Biochemist: The target is a DUF5348 domain-containing protein from Nocardiopsis, possibly just one domain: MTGTLITKKSDIPASGRLGVWQGGEFSWYPHDAHEGYYYCQILGDGGDVVWRTTFDGRFLRELIMWKVERGLFRRRCEPLHTTQQVTRDR

The starting binder is a nanobody, numbered sequentially: QVQLVESGGGLVQPGGSLRLSCAASGFTFSDYIMNWYRQVPGQGLEWVTSIFSPRVTSYADSVKGRFTVSRDNPKSTVSLQMNSLKPEDTGVYYCMALDKETLLKQHWGQGTQVTVSS

Backbone model:
């Protein structure tokens, strides 16, 4: 089973990606220079970045829960790096 | 239609205090992150503070410990208590509402002037 079901703030991993109900994907990962902050982006259905920002971790968790509770984000959170090995054989 | 109206600006001596207020109308207030920005003379627009919910706030390092943001969702207002004011806090303070649902839709007020000077 890949990914984590998000039902509460403590389920939210330090990095991940969530489907957006109208299509596309929200993803986040730790900022490399600003402790406690996260790079965040939305990818559209075509795979283009349509939005990008940074949030501190408290804002990020509150935003994720707010959207999950309203059905705006899907609950299954997938790891970021699973799609980067498309050409890799066993 | 959507309105954000800031008030409470003025002239104050260094070390003094001011309380800014922003009254919002035309949207569901609790669905928005509320923000304060300032335009400091000779500089670009600077983020000051944000408030996601009554208990979830964030501050620029330059104002931590001196400024306190709060919101009253039933009254559709956000406030900024500014203490220990310094001349470098001088600028036009803008209220901005950022839509939680899209993270793209923004509404801006017209600003209120804060001047910290002897």
């Amino acid at each position: 089973m890949t990914g984590t079901l998000i039902t509460k703030k403590s389920d939210i991993p330090a990095s991940g990606r969530l489907g957006v109900w109208q299509g596309g994907e929200f993803s986040w990962y730790p900022h490399d220079a600003h402790e406690g902050y996260y790079y965040c982006q939305i990818l559209g259905d075509g795979g283009d970045v349509v939005w990008r920002t940074t949030f501190d971790g408290r804002f990020l968790r509150e935003l994720i829960m707010w959207k999950v509770e309203r059905g705006l984000f899907r609950r299954r959170c997938e790891p970021l790096h699973t799609t980067q090995q498309v050409t890799r054989d066993r | 239609q959507v309105q954000l109206v800031e008030s409470g600006g003025g002239l104050v001596q260094p070390g003094g205090s001011l309380r800014l207020s922003c009254a919002a109308s035309g949207f569901t207030f609790s669905d928005y992150i509320m923000n304060w920005y300032r335009q400091v003379p000779g500089q670009g627009l600077e983020w000051v503070t944000s408030i996601f919910s009554p208990r979830v706030t964030s501050y620029a390092d330059s104002v931590k410990g001196r400024f306190t943001v709060s919101r009253d969702n039933p009254k559709s207002t956000v406030s900024l208590q500014m203490n220990s004011l310094k001349p470098e806090d001088t600028g036009v303070y803008y209220c901005m509402a950022l839509d939680k649902e899209t993270l793209l839709k923004q509404h801006w007020g017209q600003g209120t002037q804060v001047t910290v000077s002897s």

How does it sit?

Structural biologist: Its CDR2 lies against a target helix, with Phe52 touching Phe59, Glu62, Leu63 and Trp66. CDR3 reaches the target's Lys67 and, on a strand, Trp51. These structures and all the outcomes are computed predictions, and real binding may differ.

Biochemist: Will the target be bound less tightly after V56Y and K100S?

Structural biologist: Yes, less tightly, by prediction. The binder's Val56 rests against target Arg58, Phe59 and Glu62, and Lys100 against Trp66. This candidate has no reliable pose, so the cause is unclear. The start remains our working design.

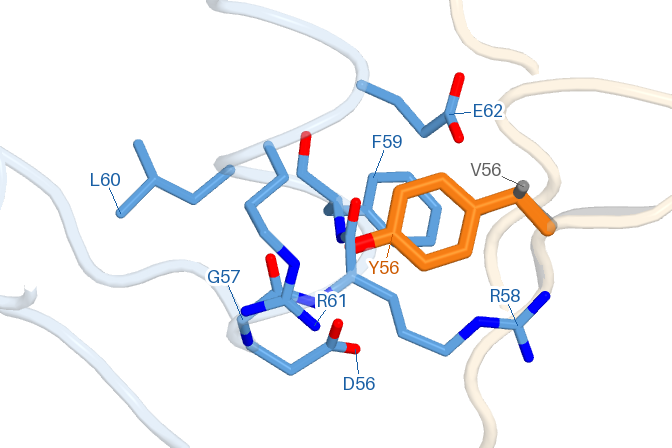
V56Y overlaid on the earlier pose near target Arg58, Phe59 and Glu62, with the old side chain gray, the new orange and the target blue. Here and below, any dashes link polar atoms that lie close in one sampled model; a bond that most other predictions lack is treated as absent in the text.

Biochemist: Do D31R and S50R improve, impair or maintain binding?

Structural biologist: They likely improve it, and both are kept. In CDR1, Arg31 touches target Trp66 as aspartate did. In CDR2, Arg50 extends serine's contact with target Phe59 to Phe55. Arginine can lie favorably against aromatic rings, which may help.

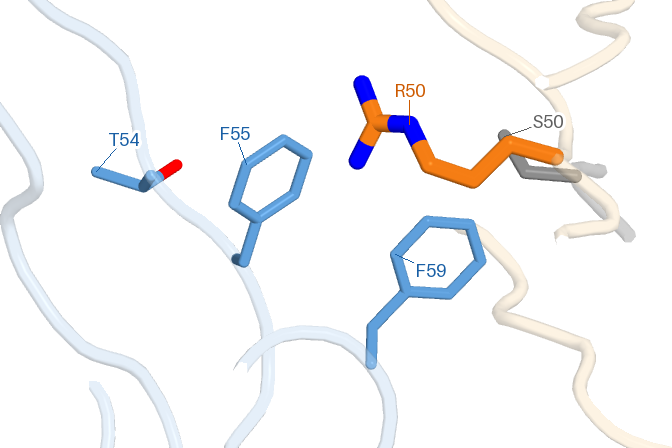
S50R beside target Phe55 and Phe59.

Biochemist: If S58G and L104F were the only differences from the working design, would binding stay the same?

Structural biologist: No, it is predicted to decrease. Glycine lacks the hydroxyl that probably lets the binder's Ser58 hydrogen-bond to target Asp56, and that bond disappears. Phe104 meets target Trp51 just as leucine does, gaining no new partner.

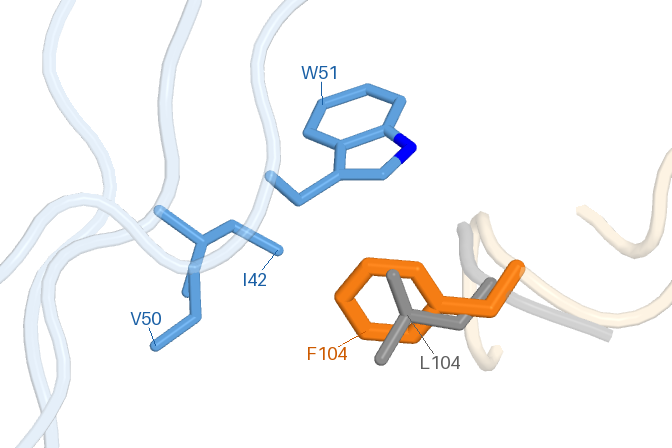
L104F near target Ile42 and Trp51.

Biochemist: Would a candidate with F52S and E101Q bind less well?

Structural biologist: Yes, far less well in the prediction, with no dependable pose. Serine cannot cover the four target helix residues under the binder's Phe52, a plausible cause, though changing Glu101 beside target Trp66 and Lys67 could also matter.

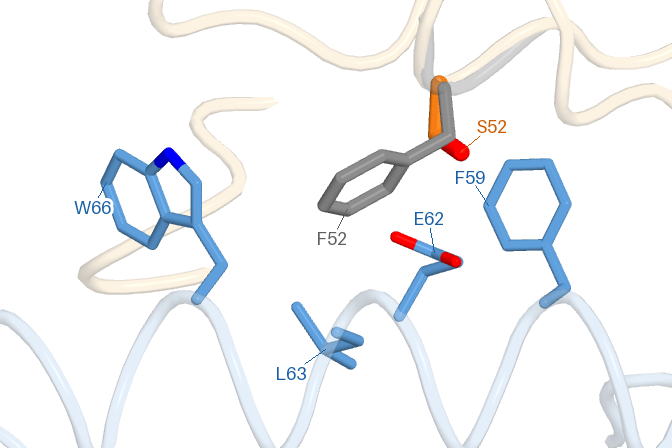
F52S overlaid on the earlier pose by target Phe59, Glu62, Leu63 and Trp66.

Biochemist: How do I33V and S58T affect recognition?

Structural biologist: Predicted recognition suffers badly, and the pose becomes uncertain. Valine shortens the binder's Ile33, which touches target Phe59, while threonine adds a branch where Ser58 bonds to target Asp56. Both are conservative substitutions, so the fit may be exacting at one or both.

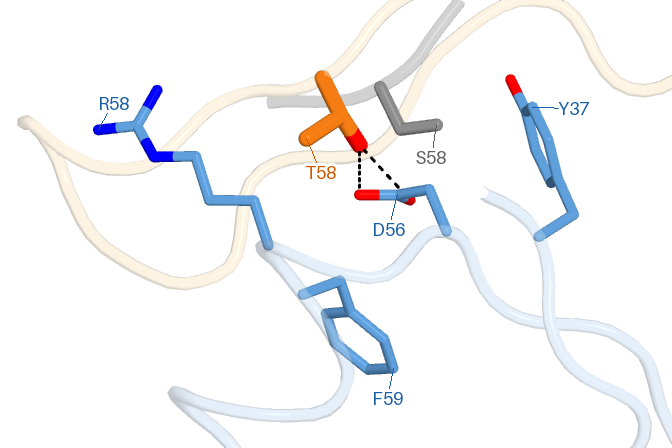
S58T near target Asp56, Arg58 and Phe59.

Biochemist: Will binding be looser after R55D and K100A?

Structural biologist: No, it is expected to be much tighter, and both join the working design. Asp55 keeps the backbone hydrogen bond to target Arg58; Ala100 keeps the one to Lys67 and still touches Trp66. Their contacts don't explain the gain, but removing positive charges near the target's arginine and lysine may ease repulsion.

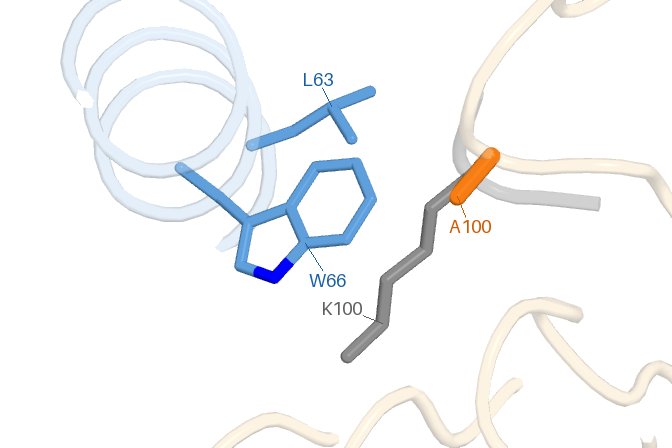
K100A beside target Leu63 and Trp66.

Biochemist: What is your estimate for S58A with L104G?

Structural biologist: They likely impair binding severely, leaving no trustworthy pose. Alanine removes the binder hydroxyl near target Asp56, and glycine removes the side chain touching target Ile42, Val50 and Trp51. Their effects can't be separated here.

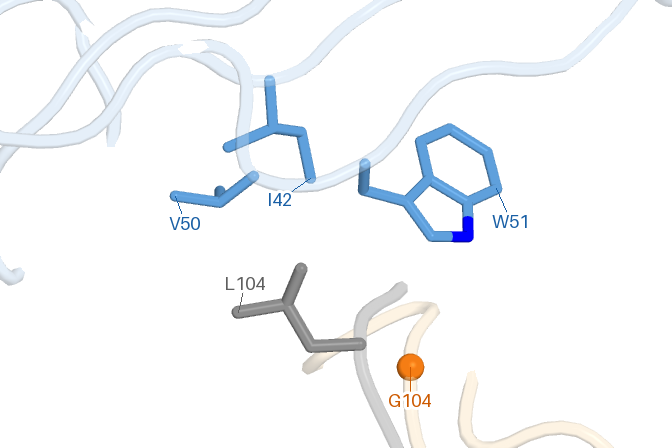
L104G near target Ile42, Val50 and Trp51.

Biochemist: With only R50S and P54D, would binding be unchanged?

Structural biologist: No, predicted binding increases, and we keep both. The binder's Pro54 had no steady contact, whereas Asp54 hydrogen-bonds to target Trp66 and forms a salt bridge with Arg70, a natural use for a carboxylate. Restoring Ser50 gives up target Phe55 but retains Phe59. The pose also shifts: the binder's framework Tyr37 now bonds to target Asp56, while Asp55 loses its bond to target Arg58.

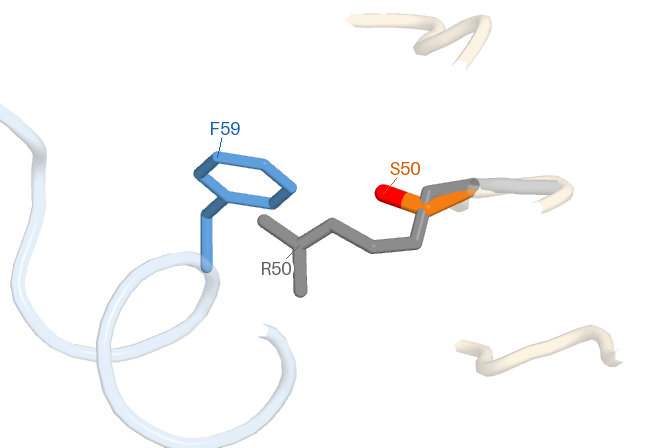
R50S by target Phe59, with the old binder overlaid on the new pose.

Biochemist: Would F52L with Q106P bind less well than that?

Structural biologist: Yes, far less well by prediction, with no settled pose. Leucine removes the binder's ring from target Glu62, Leu63 and Trp66. Proline removes Gln106, which hydrogen-bonds to target Thr53 and the Thr54 backbone and touches Phe55. Either loss could be costly.

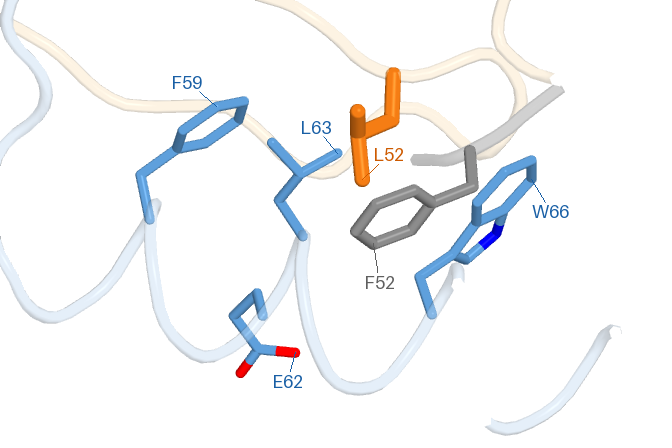
F52L near target Glu62, Leu63 and Trp66.

Biochemist: Can you help me understand what L104M and Q106E do to recognition?

Structural biologist: It is predicted to suffer. Met104 adds contact with target Ile42 but loses the backbone hydrogen bond to Trp51. Glu106 still bonds to target Thr53 but lets go of Thr54 and Phe55, perhaps because glutamate lacks glutamine's hydrogen-bond donor.

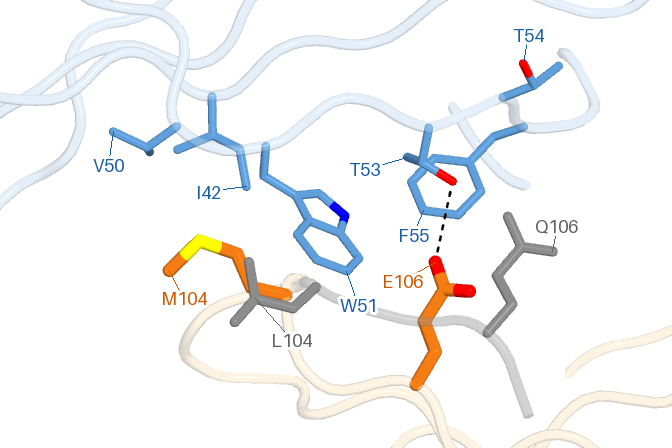
L104M and Q106E near target Ile42, Trp51, Thr53, Thr54 and Phe55.

Biochemist: Will the target be held less tightly after L98Y and L104G?

Structural biologist: Yes, less tightly, as modelled. The binder's Leu98 sits against target Phe55 and Phe59; the larger, more polar tyrosine trades Phe59 for Trp51. Gly104 only grazes target Trp51, losing the backbone bond. A new salt bridge from binder Glu101 to target Arg70 apparently doesn't compensate.

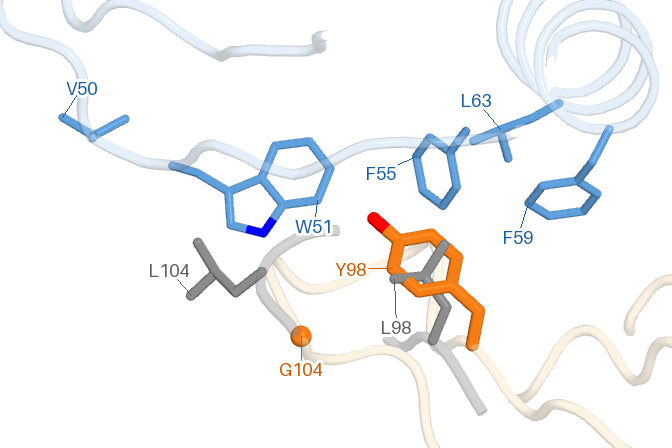
L98Y and L104G near target Trp51, Phe55 and Phe59.

Biochemist: Do D54S and L103P help, harm or maintain binding?

Structural biologist: They likely harm it greatly, and no convincing pose emerges. Serine cannot keep the binder's salt bridge to target Arg70. Proline constrains CDR3 and replaces a leucine lying against target Phe26, Leu63 and Lys67. Both could contribute.

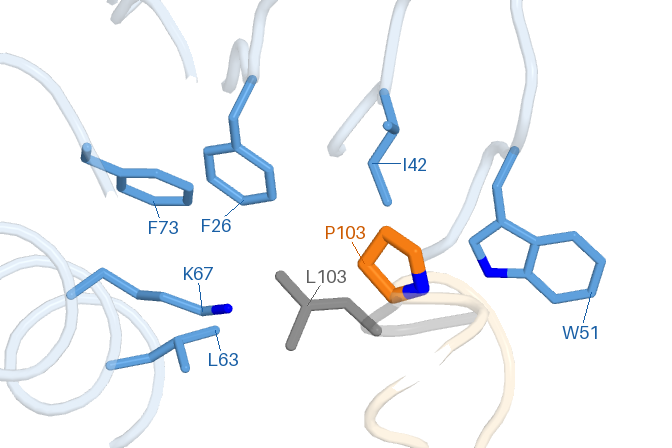
L103P overlaid on the earlier pose near target Phe26, Leu63 and Lys67.

Biochemist: Would binding stay the same with just I33L and L103N?

Structural biologist: No, it is expected to fall sharply. The binder's Leu33 still touches target Phe59, but Asn103 leaves Phe26, Leu63 and Lys67 and merely brushes Ile42 and Trp51. A polar amide probably suits that largely hydrophobic patch poorly.

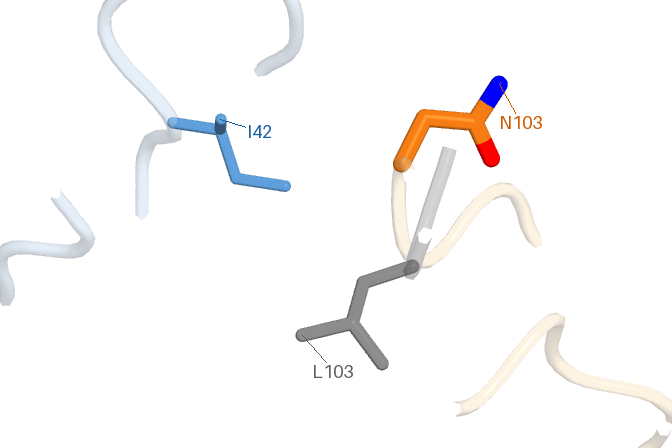
L103N by target Ile42, with the old binder overlaid on the new pose.

Biochemist: Would the candidate with S53E and L104P bind less well?

Structural biologist: Yes, much less well in the prediction. The binder's Glu53 makes fuller contact with target Trp66 than serine does, but finds no charged partner. Pro104 still touches target Trp51 yet loses the backbone bond, possibly because proline has no amide hydrogen and restricts the loop.

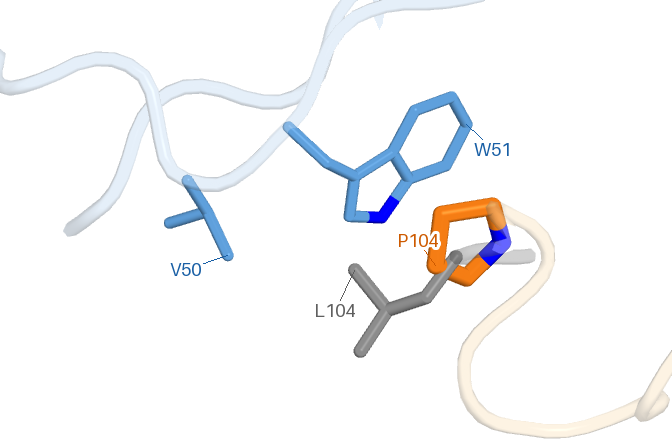
L104P beside target Val50 and Trp51.

Biochemist: What happens to recognition with V56Y and L104G?

Structural biologist: Predicted recognition improves, and both are carried forward. Tyr56 touches target Trp66, as valine does in this pose, and may offer it a broader surface. Gly104 gives up packing against target Trp51 but keeps the backbone bond. Both substitutions appeared in poorer candidates, so their value probably depends on the pose and accompanying changes.

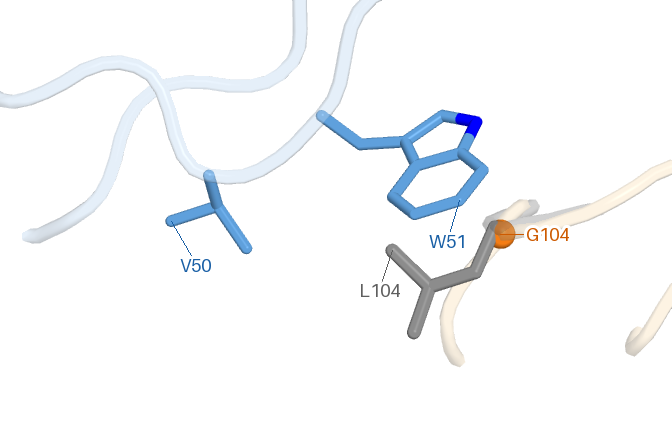
L104G beside target Val50 and Trp51.

Biochemist: Will binding be less tight after N35R and F52Y?

Structural biologist: Yes, far less tight, by prediction. Arg35 touches target Phe59 as asparagine does. Tyr52 gains a hydrogen bond to target Glu62 but leaves Leu63, and the binder's Tyr37 loses its bond to target Asp56. The added bulk may unsettle the fit.

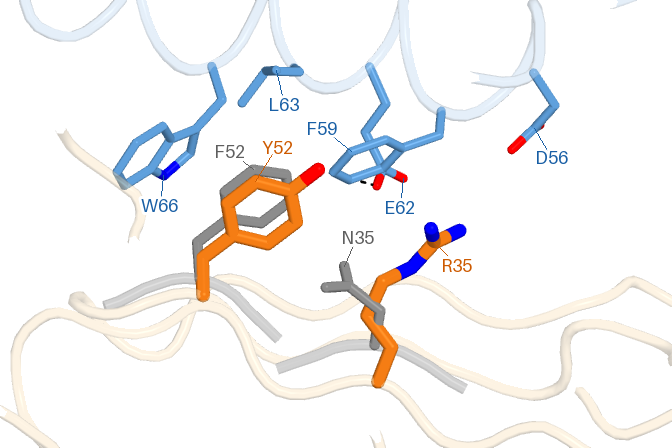
F52Y and N35R near target Asp56, Phe59, Glu62, Leu63 and Trp66.

Biochemist: Which design comes out best overall?

Structural biologist: The one carrying D31R, P54D, R55D, V56Y, K100A and L104G, with Ser50 restored. It has a confidently modelled interface and is predicted to bind far better than the start.

Its sequence is: QVQLVESGGGLVQPGGSLRLSCAASGFTFSRYIMNWYRQVPGQGLEWVTSIFSDDYTSYADSVKGRFTVSRDNPKSTVSLQMNSLKPEDTGVYYCMALDAETLGKQHWGQGTQVTVSS

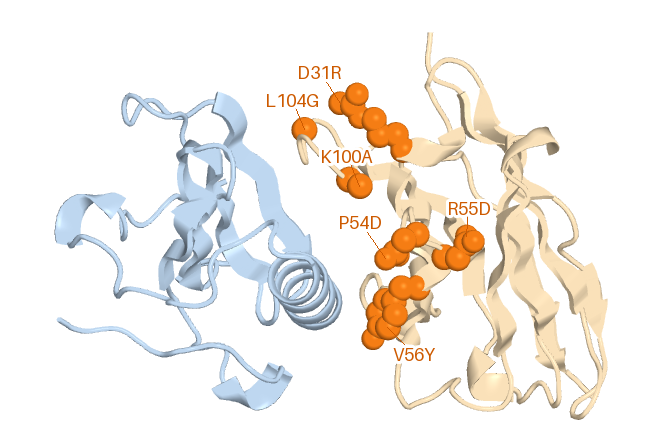
The final complex, with the target pale blue, the binder pale orange and side chains that differ from the start as orange spheres.

Biochemist: So what does this target want from a binder?

Structural biologist: Substitutions came in pairs, so individual preferences are inferred. The predictions favor hydrophobic cover for the target helix and its neighbors: the binder's Phe52 against Leu63 and Trp66, Tyr56 against Trp66, Ile33 and Leu98 against Phe59, and Leu103 against Phe26, Ile42 and Leu63.

Around these, they favor specific polar partners: the binder's Asp54 for target Arg70, Gln106 for Thr53 and Thr54, and framework Tyr37 for Asp56. Small residues suffice at binder positions 100 and 104 when their backbone bonds to target Lys67 and Trp51 survive, and acid appears preferable to arginine at 55.

They argue against replacing the binder's Phe52 or Ser58, putting a polar residue at 103, or placing proline at 103, 104 or 106. Every candidate with such a substitution is predicted to bind less well.